# Fitting a nanobody to an Imm26 family immunity protein

A glutamate on a loop of the target sits in the middle of this binding site, meeting the starting nanobody through both its charge and its backbone. The target is an Imm26 family immunity protein from Streptosporangiaceae, possibly just one domain of it. All structures and binding outcomes here come from computation, not experiment.

Target sequence: MLTKEGDVLLVPLAELRTCVCQVVRVMGSSFLLATFPTYLDSSTVPDLDEIELTNPVFLIETMNESVESERWRVIGNRIPSSNLPIPAFKVQVGLGGDYYIQNFRGEVGRKATSEEAQRLRPHKSFSPGLVEAALRAEQKFDVWLSAYDEMRADKGQVIDNVF

Starting nanobody: QVQLVETGGGLVQAGGSLRLSCAASGNTFRIDSRGWYRQAPGKQRELVAAIGLWDITKYADSVQGRFTISRDNAKNAVYLQMNSLTPEDTAVYFCNAKLPPSATGGDERAYWGQGTQVTVSS

The predicted pose of the binder on its target:
């Protein structure tokens, strides 16, 4: 089963702990996932109307396989907040290594300024297993790896005029 | 490190019941699923029952409908209720706990108890 924009997920850290997350944008078999600082015992069924789906901890692209296997459980759907810091990325195009802005869908826009090229991250996706590992690290149940730093939601990665 | 201790084994007549318990201690946060395996003399260890995320259970065909796995999260314990026992159920029963796959790849991690003997007399 493919995810839909706005799907609210319970993502397991382990058998007894889950994190509330939301599908923010869908790109075929991948999607942008927002994770929130709402962690629950796995036996808890949260009230969708009372969950805060603002101020995400992570905001990253991942793949649909854990939703398809029902390891990640869909519990409902809510319209994503318009204030989420949807990232753009840099991509290197052509000989000489010039950088361009790339939106979350992979569409290439205008040339990046020098400041943007230094600040923006390249486009990456993260496996569902890596998402779970990063959530355990955020809750201090595992060590934080430097690779997780780029998973954080970051207003500095937002570009209003990609094209 | 996770430590697992099984209790509840013993001798029972055919048609009887037993309840096995497995208490977990140590760093149990990362456990992804728990299960019961059994090993009869001269045979390979086989899955009996498992319980995982969302309390989803799995049973060996030979025990379906007779055995029930359950857990008590507050006591950090898993149970196996065994009903309608037959001599073919005679084995050492082992509790097991599995961890999630490593983010860097590598082996599935599992911890095992010492086992508890179940003997079903005819």
């Amino acid at each position: 089963m493919l995810t839909k924009e706005g799907d609210v997920l319970l993502v397991p850290l382990a058998e007894l702990r889950t994190c509330v997350c939301q599908v923010v944008r869908v790109m075929g078999s991948s999607f942008l996932l927002a994770t929130f600082p709402t962690y629950l015992d796995s036996s808890t069924v949260p009230d969708l109307d009372e969950i805060e789906l603002t101020n995400p901890v992570f905001l990253i692209e991942t793949m649909n396989e854990s939703v398809e296997s029902e390891r990640w459980r869909v519990i409902g759907n809510r319209i994503p907040s318009s204030n989420l810091p949807i990232p753009a990325f840099k991509v290197q195009v052509g000989l000489g290594g010039d950088y361009y802005i790339q939106n979350f869908r992979g569409e290439v826009g205008r040339k990046a300024t020098s400041e943007e090229a230094q600040r923006l991250r390249p486009h990456k996706s993260f496996s569902p297993g890596l998402v779970e590992a990063a959530l355990r690290a955020e809750q201090k149940f595992d060590v934080w790896l430097s690779a997780y730093d780029e998973m954080r939601a970051d207003k500095g990665q937002v570009i209003d005029n990609v094209f | 490190q996770v430590q697992l201790v099984e209790t509840g084994g013993g001798l029972v007549q055919a048609g009887g019941s037993l309840r096995l318990s497995c208490a977990a201690s140590g760093n149990t946060f990362r456990i992804d699923s728990r299960g019961w395996y059994r090993q009869a003399p001269g045979k390979q260890r086989e899955l009996v029952a498992a319980i995982g995320l969302w309390d989803i259970t799995k049973y060996a065909d030979s025990v379906q409908g007779r055995f029930t796995i359950s857990r008590d999260n507050a006591k950090n314990a898993v149970y196996l209720q065994m009903n309608s026992l037959t001599p073919e159920d005679t084995a050492v029963y082992f509790c097991n706990a599995k961890l999630p796959p490593s983010a860097t790849g590598g082996d599935e991690r599992a911890y095992w108890g010492q086992g508890t003997q179940v003997t079903v007399s005819s």

Numbering runs sequentially along each chain, without an antibody scheme. The glutamate is target E15. Each round makes replacements in the parent, the best design so far.

## 1. What do F29W, R30N, R34N and W54I do together?

In the binder's CDR1, F29 rests against target R17 and F141, while R30 and R34 form salt bridges with target D142 and E15. W54, in CDR2, lies against target L10, T18 and R73 and hydrogen-bonds to the backbone of target R71.

Predicted affinity falls sharply, and no reliable pose emerges. Losing the salt bridges or the large ring could each be responsible.

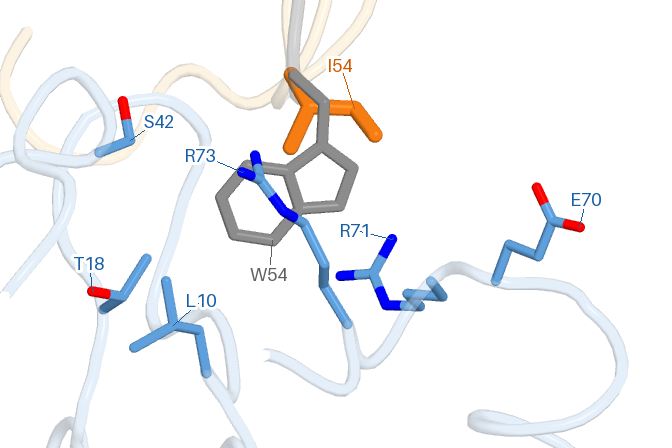
W54I is overlaid on the parent's pose near target L10, T18 and R73, with the old side chain gray, the new one orange and target residues blue. These views use one predicted model apiece and draw its polar contacts as dashes; the text follows the consensus of the predictions, so the two can differ.

## 2. How does the design take S33H with W54Y?

Binder S33, in CDR1, only grazes target E15, while W54 covers the patch around target L10.

The variant ranks far lower and cannot be placed with confidence. Tyrosine is aromatic but cannot reproduce tryptophan's shape, and histidine may crowd E15.

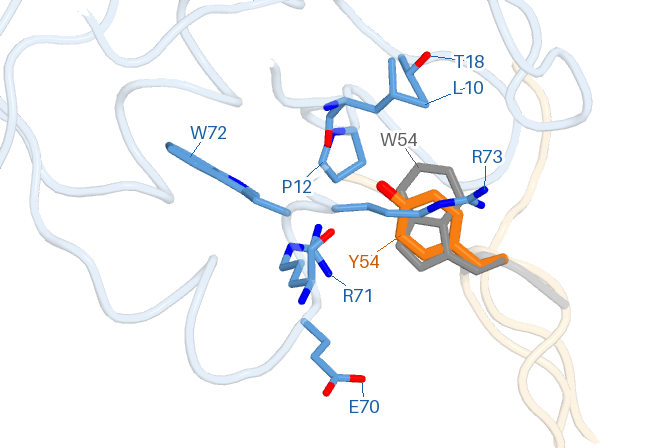
W54Y is overlaid on the parent's pose near target L10, T18 and R73.

## 3. What follows from I31Q and P100A?

Binder I31, in CDR1, leans on target E15, and their backbones share a hydrogen bond. P100, in CDR3, rests against target R136.

The pair is predicted to be very harmful, leaving the pose uncertain. Both replacements remove a conformationally restricted residue, which may loosen the loops.

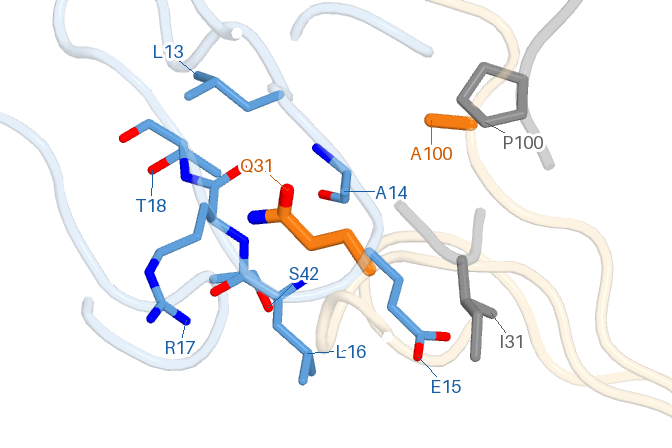
I31Q and P100A are overlaid on the parent's pose, with target A14, E15 and L16 drawn.

## 4. What about D32K, S33G, R34M and A103S?

Binder D32 pairs with target R71, and R34 with target E15. S33 brushes E15, while A103, in CDR3, brushes target L130 and A133.

This design is predicted to bind much more weakly, with no dependable pose. Plausibly, lysine faces a like charge and methionine cannot keep the salt bridge, though neither is tested alone.

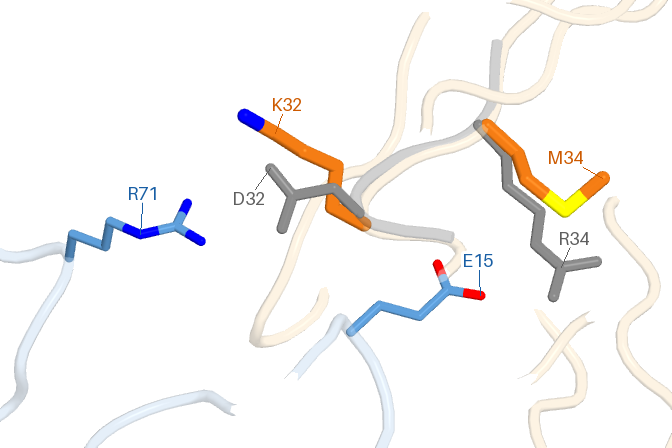
D32K and R34M are overlaid on the parent's pose beside target E15 and R71.

## 5. What does F29N do alone?

The ring of binder F29 touches target R17 and F141.

The replacement is predicted to be harmless, but no improvement, so the parent stays. N29 still reaches F141 while losing R17, which suggests that a ring is optional here.

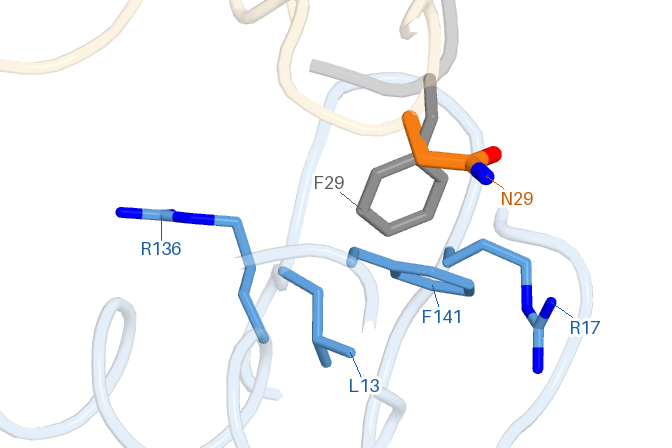
F29N is shown with target R17, R136 and F141.

## 6. How do F29W, I31N, D32Y and W54F combine?

In the parent, F29 meets target R17 and F141, I31 meets E15, D32 pairs with target R71, and W54 bonds to that arginine's backbone.

Predicted affinity drops steeply, and the complex has no trustworthy arrangement. Phenylalanine lacks tryptophan's hydrogen-bond donor, but the CDR1 replacements may matter as much.

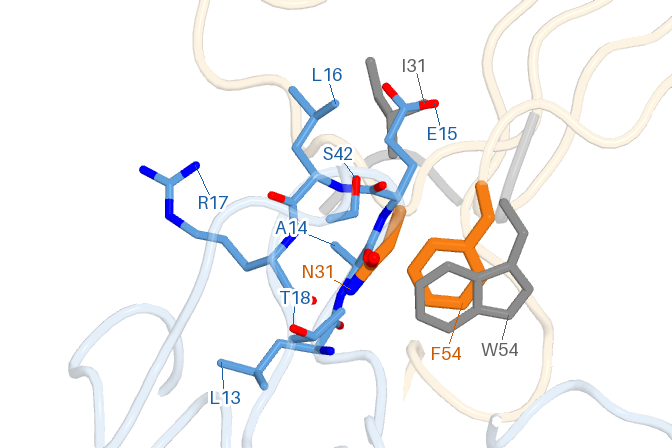
W54F and I31N are overlaid on the parent's pose, with target E15, L16 and T18 drawn.

## 7. What happens with R30T and W54G?

Binder R30 pairs with target D142 but lies near the like-charged target R136. W54 spans target L10, T18 and R73.

The pair is expected to reduce affinity greatly, and the pose is unresolved. Glycine presumably leaves the tryptophan's patch bare, while threonine gives up a salt bridge. The starting design remains the parent.

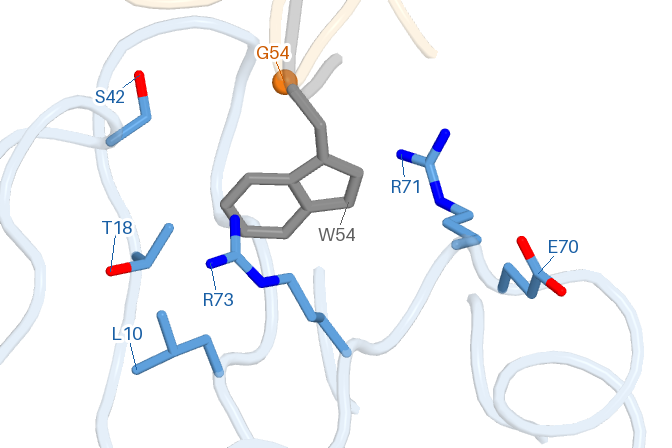
W54G is overlaid on the parent's pose near target L10, T18 and R73.

## 8. Where do D32V and K98Q lead?

Binder D32 has its salt bridge to target R71. K98, in CDR3, makes no lasting target contact.

Predicted affinity rises, and this becomes the parent. V32 only skims target L13, A14 and E15. Elsewhere, binder A103 gains a backbone hydrogen bond to target D142 and contact with L145, and R30 no longer sits close to R136. The loops may settle more comfortably, but neither replacement can claim the credit alone.

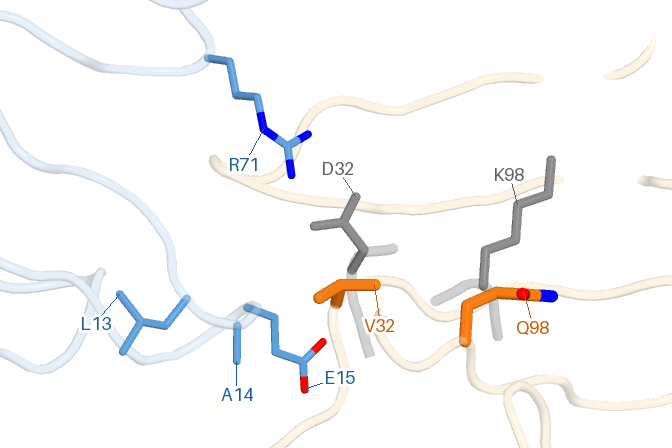
D32V and K98Q are shown with target L13, A14, E15 and R71.

## 9. What comes of V32D with P100S?

Binder V32 lightly touches target L13 through E15, and P100 leans on target R136.

The variant ranks about level with the parent and is not kept. D32 regains its salt bridge, while S100 and the backbone of P101 hydrogen-bond to R136. The new bonds may be offset by lost packing at position 100.

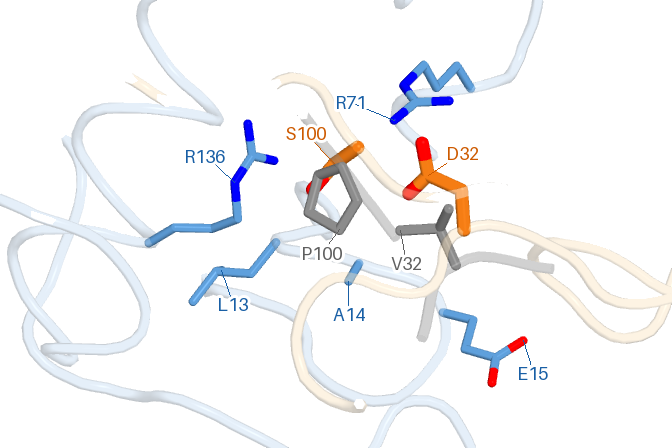
V32D and P100S are shown with target E15, R71 and R136.

## 10. What does P100D do?

Binder P100 sits against the positively charged target R136.

The design is predicted to bind far more weakly, and no convincing pose is found. The hoped-for pairing of opposite charges is therefore no guarantee. Nearby target E132 might repel the aspartate, but there are no modelled contacts to confirm this.

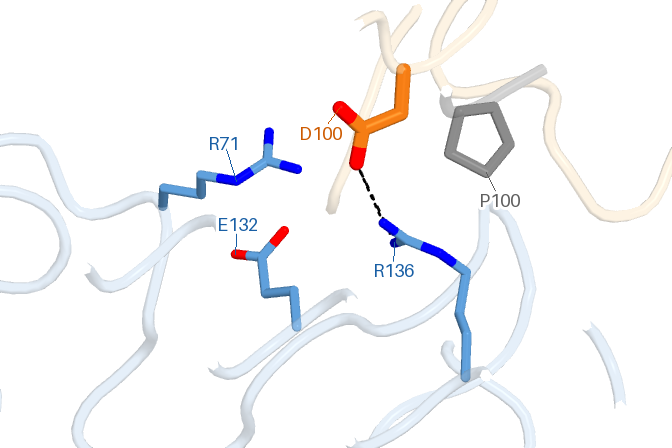
P100D is shown with target R71, E132 and R136.

## 11. How do F29Y and P100K fare?

In this parent, F29 touches target F141 and P100 touches target R136.

The variant ranks lower and is dropped. Y29 adds a hydrogen bond to target R17, but K100 lies against R136 and close to target R71. Repulsion from these arginines may outweigh the new bond.

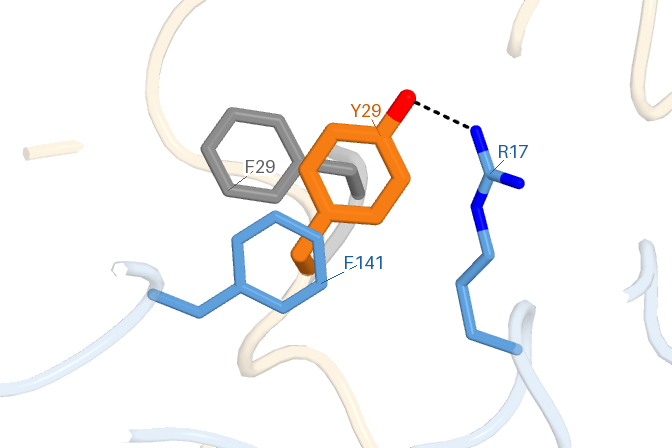
F29Y is shown with target R17 and F141.

## 12. What does P100T do?

Binder P100 contacts target R136 but has no polar side chain to offer it.

The replacement is expected to enhance affinity and is carried forward. T100 both rests against R136 and hydrogen-bonds to it, and W54 picks up target P12. Threonine probably suits the spot by combining serine's hydroxyl with a little more packing surface and no charge.

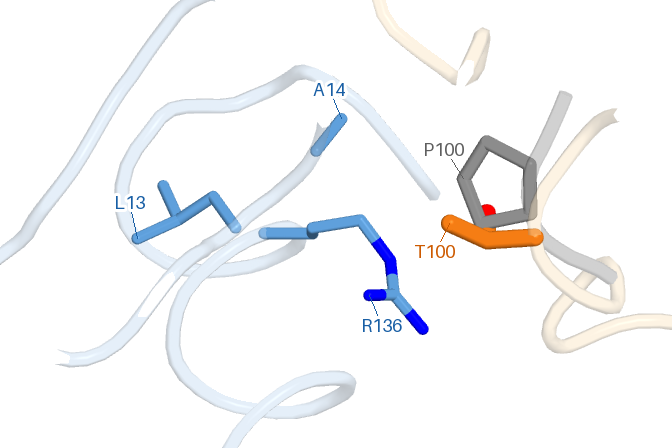
P100T is shown with target L13, A14 and R136.

## 13. What is the effect of F29L, I31V, I56R and A110D?

Binder F29 meets target F141, and I31 holds E15. I56, in CDR2, grazes target R73, while A110, in CDR3, has no steady contact.

This design is predicted to bind more tightly and becomes the parent. L29 and V31 preserve the old contacts, and D110 adds none. R56 forms a salt bridge with target E70 and hydrogen-bonds to its backbone, a likely source of the gain, though it is not tested separately.

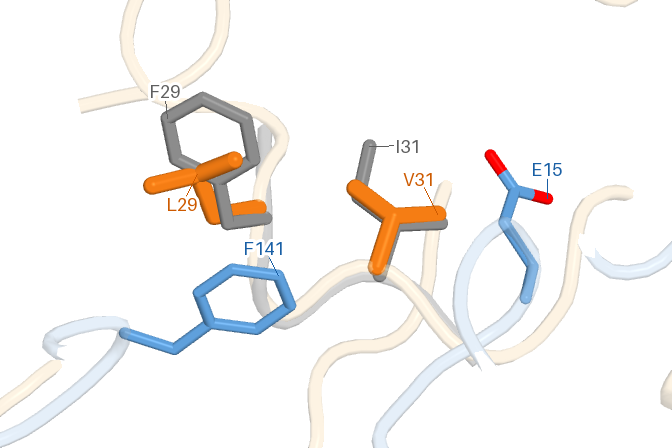
I31V and F29L are shown with target E15 and F141.

## 14. What happens with L29W, V31Y, V32I and T100W?

Binder L29 touches target F141, V31 bonds to the E15 backbone, V32 skims E15, and T100 bonds to R136.

Predicted affinity falls, so the parent stands. Both tryptophans touch more of the target, with W100 reaching P12 through A14 and R71. However, the hydrogen bonds at positions 31 and 100 disappear, and I32 loses contact. Extra bulk apparently does not compensate.

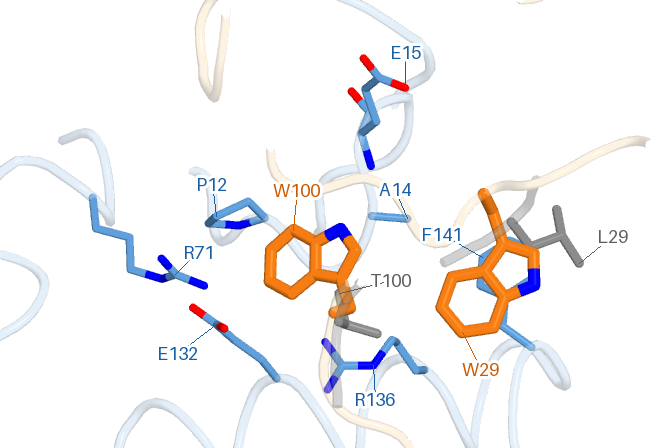
T100W and L29W are shown with target A14, R71, R136 and F141.

## 15. What does S102G do?

Binder S102, in CDR3, makes only glancing contact with target D142.

Predicted affinity is essentially unchanged, and the parent is retained. G102 brushes D142 in the same way, so the hydroxyl seems to contribute little.

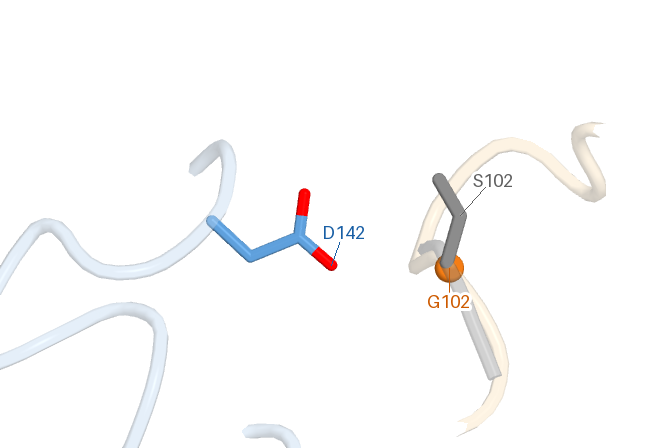
S102G is shown with target D142.

## 16. How does P101Y fare?

Binder P101, in CDR3, just brushes target R136 and D142.

The variant ranks far lower and is set aside. Y101 is equally peripheral, and T100 loses its hydrogen bond to R136, although binder V32 and T104 gain contacts with target A14 and V143. Proline may hold the loop in a shape that positions T100.

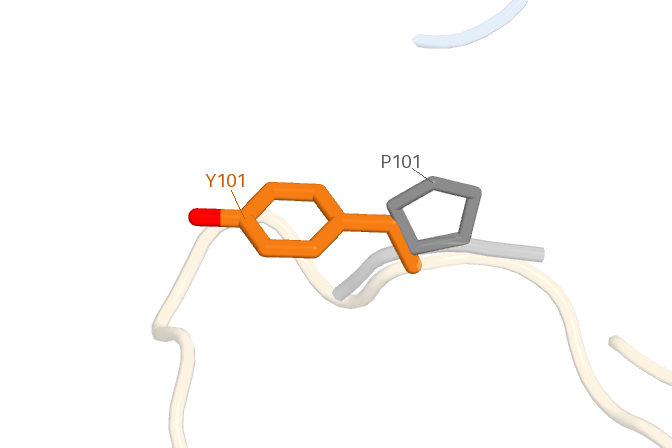
P101Y is shown with no target residue close enough to draw.

## 17. What do V31F and S102K do together?

Binder V31 lies against target E15 with a backbone hydrogen bond, and S102 grazes target D142.

The pair is predicted to be harmful and is not kept. F31 maintains the E15 contacts, but K102 forms no salt bridge with D142, and the bond between T100 and R136 is lost. Either larger side chain might nudge CDR3 out of place.

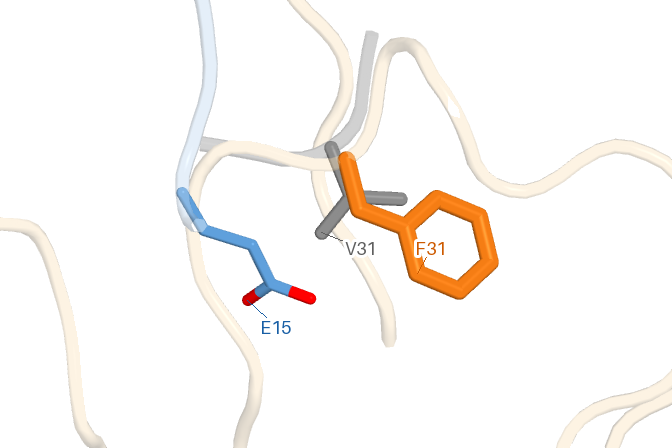
V31F is shown with target E15.

## What does this target want from a binder?

The best design comes from round 13 and carries F29L, I31V, D32V, I56R, K98Q, P100T and A110D. It ranks far higher than the start, and its interface is modelled with confidence.

Final nanobody: QVQLVETGGGLVQAGGSLRLSCAASGNTLRVVSRGWYRQAPGKQRELVAAIGLWDRTKYADSVQGRFTISRDNAKNAVYLQMNSLTPEDTAVYFCNAQLTPSATGGDERDYWGQGTQVTVSS

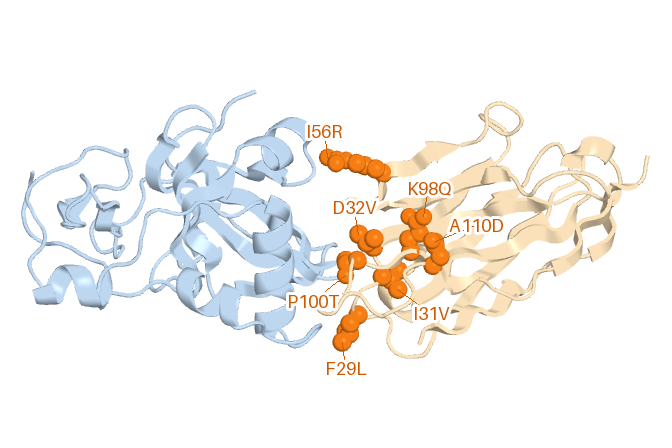
The final complex shows the target in pale blue and the binder in pale orange, with side chains that differ from the start as orange spheres.

The predictions favor surrounding target E15 with salt bridges from binder R34 and framework R71, plus a backbone hydrogen bond from a compact, branched residue at 31. In CDR2, they favor L53 against target P12 and R71, an arginine at 56 for E70, and tryptophan at 54 over L10, P12, T18 and R73. Every variant lacking W54 or R34 ranks far lower, though always with other replacements present.

In CDR3, the predictions favor a small, neutral hydroxyl side chain at 100 for target R136, ideally threonine, followed by P101, with A103 reaching D142 and L145. Position 29 needs only a modest side chain against target F141, and 102 tolerates glycine. They argue against charge at 100, tyrosine at 101, and added bulk that costs the hydrogen bonds to E15 or R136.